Client: The target is a bacterial response regulator: MKARLLLIDDEEQFVEALSERLSMRDYDVTTSLTGEDAIEKITNYNFDVVILDVRLPGIEGPEILREIKSVKPLIEVIMLTGQGTVEMAIEGMKLGAFDFLMKPCETEDLTAKIDKAHDRKAEQEDRIRTAKISHSTSSPRSVLNDI

The starting minibinder is: MENLEKDPEFREEFERIFEKTKENFDQLLIVIAALVYRKFQDEEAAERVIEAVKEYAEEIGEENLTPEALLKLISKTVQEYFKEKGQ

Modelled complex:
Amino acid sequence: MKARLLLIDDEEQFVEALSERLSMRDYDVTTSLTGEDAIEKITNYNFDVVILDVRLPGIEGPEILREIKSVKPLIEVIMLTGQGTVEMAIEGMKLGAFDFLMKPCETEDLTAKIDKAHDRKAEQEDRIRTAKISHSTSSPRSVLNDI
Amino acid sequence: MENLEKDPEFREEFERIFEKTKENFDQLLIVIAALVYRKFQDEEAAERVIEAVKEYAEEIGEENLTPEALLKLISKTVQEYFKEKGQ
């Protein structure tokens, strides 16, 4: 199953175009034009990978990234921007962003990063599930069915 | 000792990104910082590289930058940084 994506960017035409290209590749794409809307959606819905612009009106990307990781630690974040700073890029990577990309970005480069980020999230979820089974008595068959 | 000129994955990604950002020096700096941090997980290494790239661009002009020259500069800067840190 393809990753559930949240695309956060204030440029409406860019968001529409990228969302369409990703949807044609069978990703489940949700969009937000503001940081406030994005945090609400992350709180109320499940996503695997967030694609986050570093510059949004009223709030900077590293601050949003910190909030996302605080609410949903397993979400992977790819930063994608045309208007960042060196300091923001370094801070984003330090806060645990999966990667940092510049606009314009070829869709193939972005989907490769999305898929790797989704794989990393799935590996973390599997480790957590395996640790819970180690602390409880359950059959090996039930472990396989939880996939 | 890191030799980024001989790291094919780093080299290929850097060359691709340089081509996309060559007309916007601020974007080039941002991407270089991210690449260096991702490779070394060291904020000061990234900062040292950015400072060196800024100085070099000021000296020769942003329009005269080449990916080969920048890669050599980045590699040398990182090698010197880690040599200092290892003392």

Consultant: Every structure and outcome here reflects a computed view of the interface rather than a laboratory measurement.

Client: The first step is E13D, in the binder's first helix, where E13 forms a salt bridge with target K113. Would it hurt the binder's grip?

Consultant: Yes, it is predicted to weaken binding. The variant has no reliable placement on the target. Aspartate keeps the charge, but may be too short to reach the lysine comfortably.

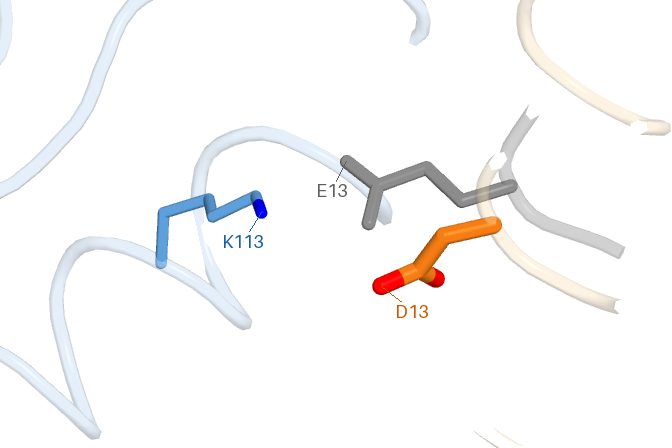
E13D beside target K113, with the old side chain gray, the new one orange and the target blue. Dashes in these pictures mark polar contacts in a single prediction; the description keeps to bonds found in a majority of the models.

Client: Binder I30, in helix 2, rests against target G84, T85, V86, F100 and M102, while binder A46, in helix 3, grazes target I90. Would ordering I30L with A46I give me a better binder?

Consultant: No, a worse one is expected. The bound arrangement becomes uncertain, and neither replacement can be blamed separately.

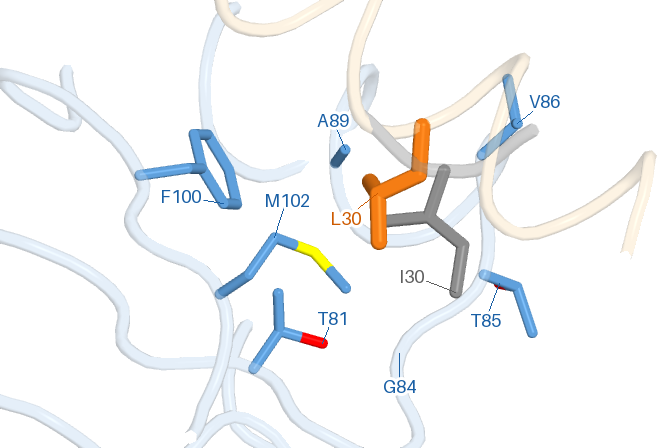
I30L with target residues including T85, V86, F100 and M102.

Client: Binder R38, in helix 2, touches target M93 and pairs with D99, though it also sits near the target's positive K113. Does R38D improve binding?

Consultant: No, predicted binding is far worse, with no dependable pose. The likely cause is that a salt bridge gives way to two acids repelling each other.

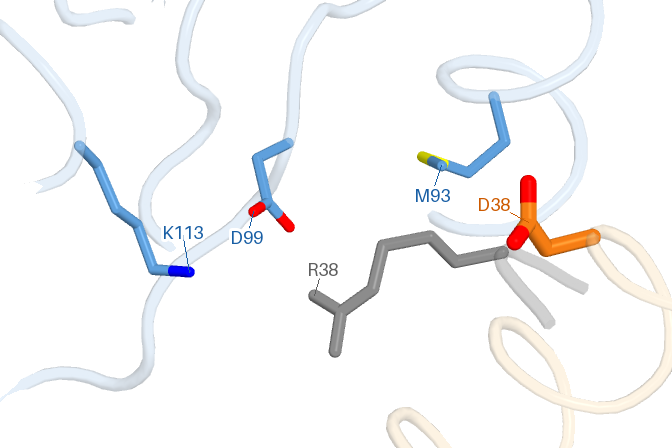
R38D with target M93, D99 and K113.

Client: Binder A33, in helix 2, lies against target V86 and I90. What does A33F do to binding?

Consultant: It greatly weakens modelled binding. No convincing complex emerges, perhaps because a phenyl ring cannot fit where the helices approach so closely.

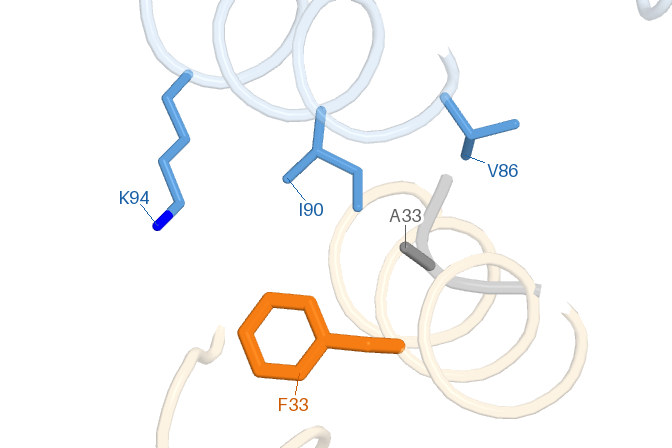
A33F with target V86, I90 and K94.

Client: What verdict would you give I30H, at the binder position covering target V86, F100 and M102?

Consultant: Unfavourable; predicted binding goes down. Its contacts cannot be trusted, but a polar ring plausibly suits this mostly hydrophobic patch poorly.

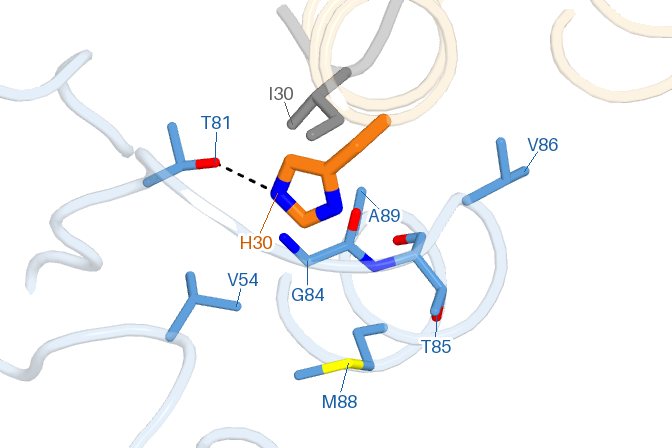
I30H with target residues including G84, T85 and V86.

Client: This step combines A33G with I50L in helix 3. Both original residues touch target V86, and A33 also meets target I90. What would you expect?

Consultant: Probably much weaker binding. The binder finds no settled position. Glycine may loosen the helix and leucine may fit differently, but their effects are not separated here.

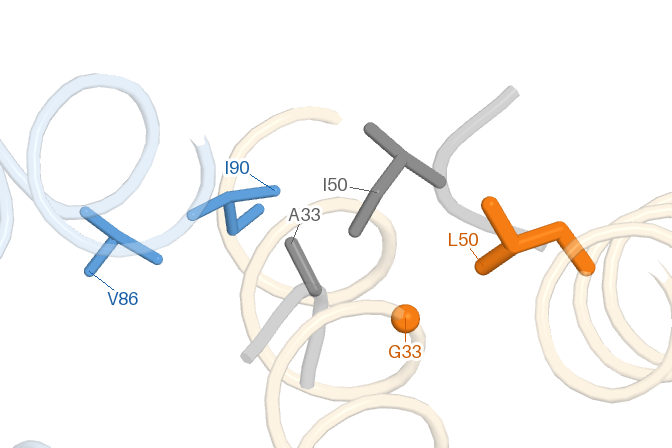
A33G and I50L with target V86 and I90.

Client: Binder E43, in helix 3, leans on target I90 and K94 and forms a salt bridge with that lysine. Would E43Q hurt the grip?

Consultant: No, predicted binding holds about steady. Q43 still touches I90 and hydrogen-bonds to K94, suggesting that a neutral polar partner is enough. The starting design remains the current lead.

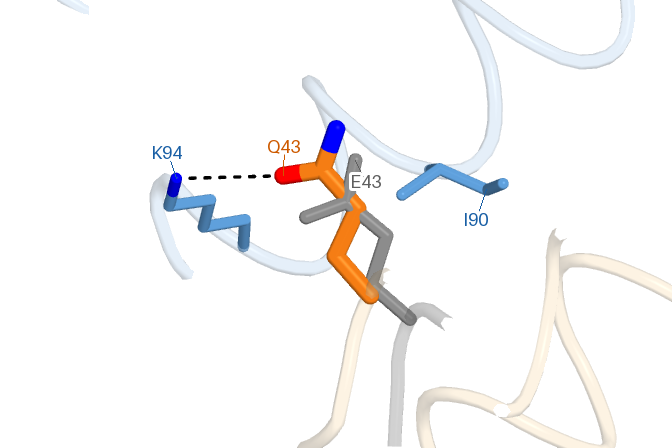
E43Q with target I90 and K94.

Client: Would ordering I30L with A33I give me a better binder? The original residues share target V86, with I30 also reaching target F100 and M102, and A33 target I90.

Consultant: No, a far worse one is predicted, without a credible docking arrangement. Crowding at position 33 would agree with A33F, although I30L may contribute.

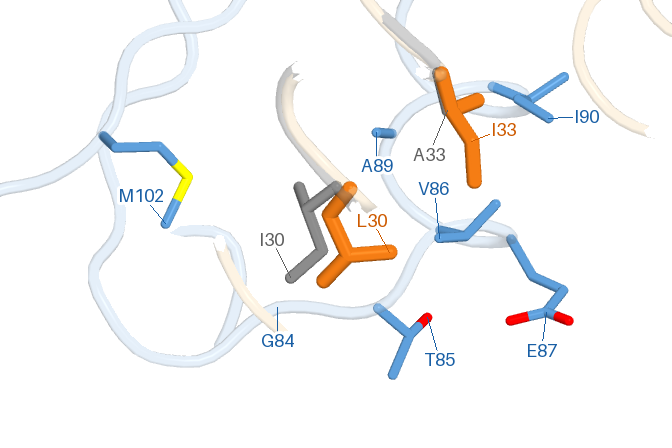
I30L and A33I laid onto the earlier design's pose, near target V86, I90 and M102.

Client: Does I30A, which trims the binder side chain lying across target G84 to V86, F100 and M102, improve binding?

Consultant: No, it makes computed binding worse. A30 touches only target T85, so in this sequence the lost packing apparently goes uncompensated.

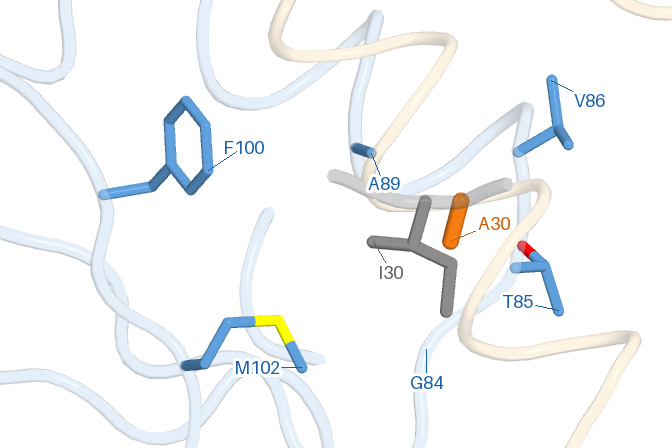
I30A with target residues including T85, V86, F100 and M102.

Client: Binder E47, in helix 3, only brushes target I90. What does E47R do?

Consultant: It strengthens predicted binding greatly. R47 lies against I90 and forms a salt bridge with target E87. A long positive side chain probably suits that acidic neighbour much better than glutamate does. This variant becomes the current lead.

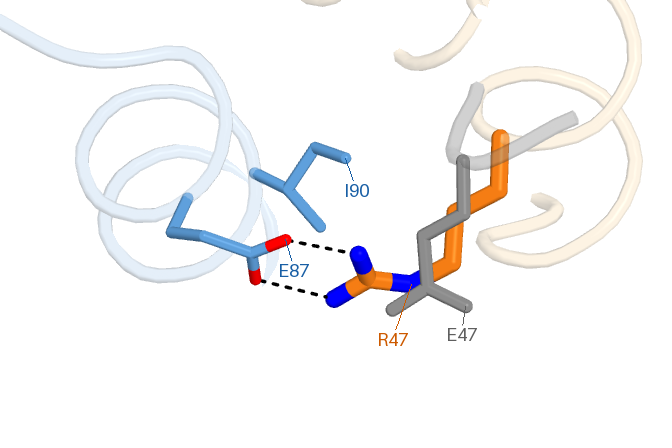
E47R with target E87 and I90.

Client: With R47 carried forward, what is your verdict on A34F? Binder A34, in helix 2, contacts target M93.

Consultant: Unfavourable; modelled binding goes down. F34 keeps M93 and adds target D99 and F100, while binder E13 no longer sits near the like-charged D99. Those changes look helpful, so the contacts do not explain the result.

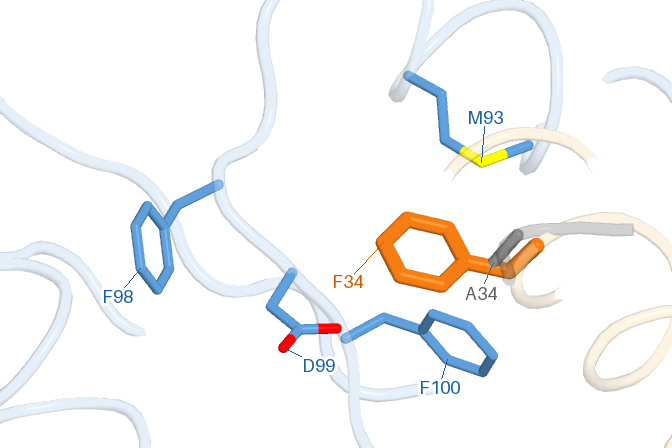
A34F with target M93, F98, D99 and F100.

Client: In the current lead, R38 still touches target M93 and pairs with D99. What would you expect from R38L?

Consultant: Probably a large loss of binding. L38 nestles against target M93, D99 and F100 but cannot form the salt bridge, which is the likely cost. Packing also shifts elsewhere: binder I30 trades target F100 and M102 for T81, while binder I17 picks up F100 and binder T21 picks up M102.

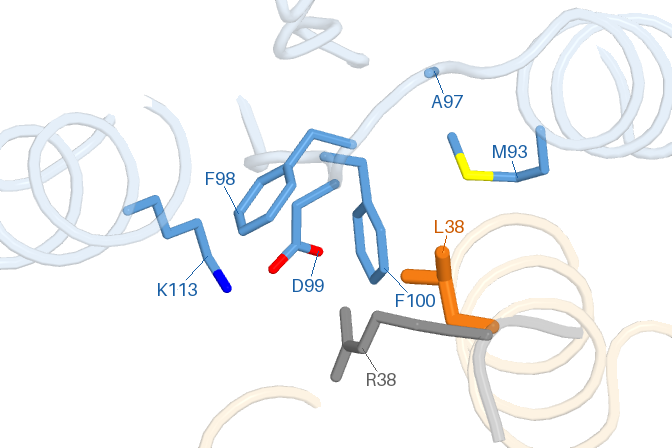
R38L with target residues including M93, D99, F100 and K113.

Client: Would I30A hurt the grip with R47 present? Binder I30 still spans target G84 to V86, F100 and M102.

Consultant: No, here it is predicted to improve it. A30 touches target T85 and F100. Binder Q27 gains a hydrogen bond to the backbone of target G82, binder V31 meets target M102, and binder A34 meets target F100. Perhaps, with R47 anchoring the binder, the smaller residue lets helix 2 settle so that its neighbours share the packing. I30A joins the current lead.

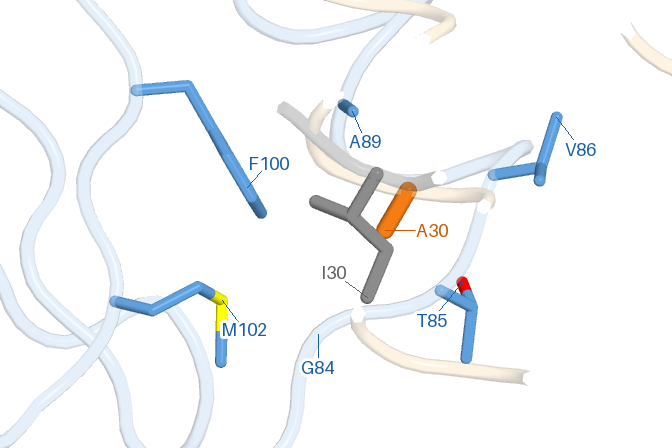
I30A with target residues including G84, T85, F100 and M102.

Client: Would ordering Q27N with R38K give me a better binder? In helix 2, Q27 contacts target G82 and M102, and R38 contacts target M93 and D99.

Consultant: Yes, a better one is predicted. N27 keeps M102 and hydrogen-bonds to the backbone of both target G82 and G84, and binder A30 now touches G84. K38 preserves the M93 contact and the D99 salt bridge. A closer fit to the target loop may explain the gain, but neither replacement can be credited alone. Both are carried forward.

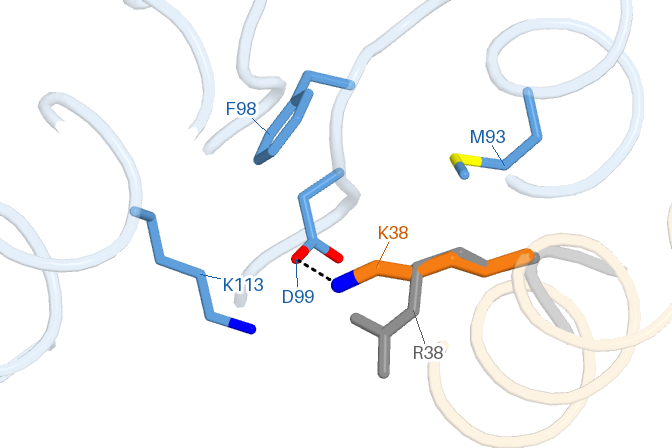
R38K with target M93, F98, D99 and K113.

Client: Does K38I with E43M improve binding? Binder K38 pairs with target D99, and binder E43 with target K94.

Consultant: No, computed binding is far worse, and the binder's placement is unresolved. Neither hydrophobic side chain can offer those charges a polar partner, which probably matters, though each one's share is unknown.

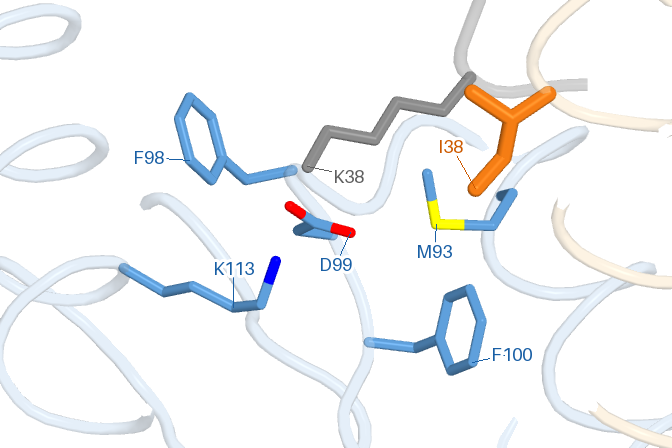
K38I with target residues including M93, D99 and K113.

Client: What does K38L do by itself, given that binder K38 touches target M93 and bridges to D99?

Consultant: It weakens predicted binding. L38 retains only M93. As with the other variants here, the result suggests that D99 needs a positive partner.

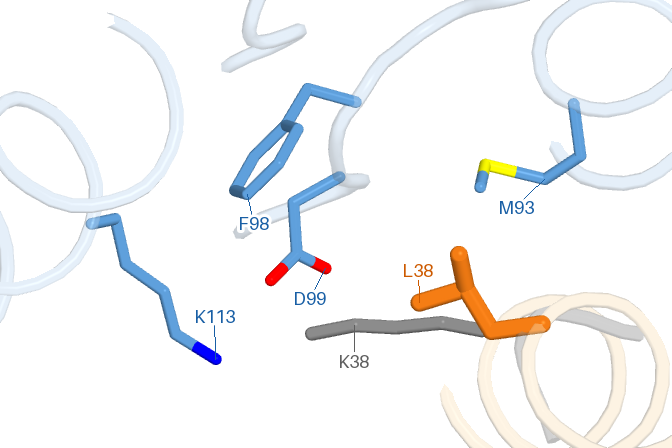
K38L with target M93, F98, D99 and K113.

Client: Which design ranks best overall?

Consultant: The one carrying Q27N, I30A, R38K and E47R. Its interface is confidently modelled, and it is predicted to bind far better than the start: MENLEKDPEFREEFERIFEKTKENFDNLLAVIAALVYKKFQDEEAARRVIEAVKEYAEEIGEENLTPEALLKLISKTVQEYFKEKGQ

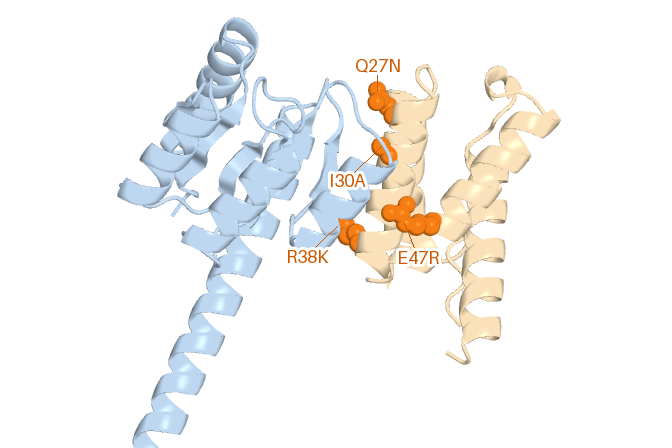
The final complex, with the target pale blue, the binder pale orange, and Q27N, I30A, R38K and E47R as orange spheres.

Client: What does this target want from a binder?

Consultant: The predictions favour a helix lying close against the target's hydrophobic I90, M93, F100 and M102, with complementary charges around it. Binder A30, V31, A33, A34 and Y37 supply that packing, and I50 covers target V86. Alanine is favoured at 33 and 34, but at 30 it beats isoleucine only in the design containing R47.

Around this patch, they favour arginine at binder position 47 for target E87, lysine or arginine at 38 for target D99, and glutamate over aspartate at 13 for target K113. Position 43 accepts glutamate or glutamine opposite target K94, and an amide side chain at 27 can hydrogen-bond to the target's loop backbone.

They argue against acidic or hydrophobic residues at 38, phenylalanine at 33 or 34, and histidine at 30. Glycine and isoleucine at 33 are also suspect, though each appears only alongside another replacement.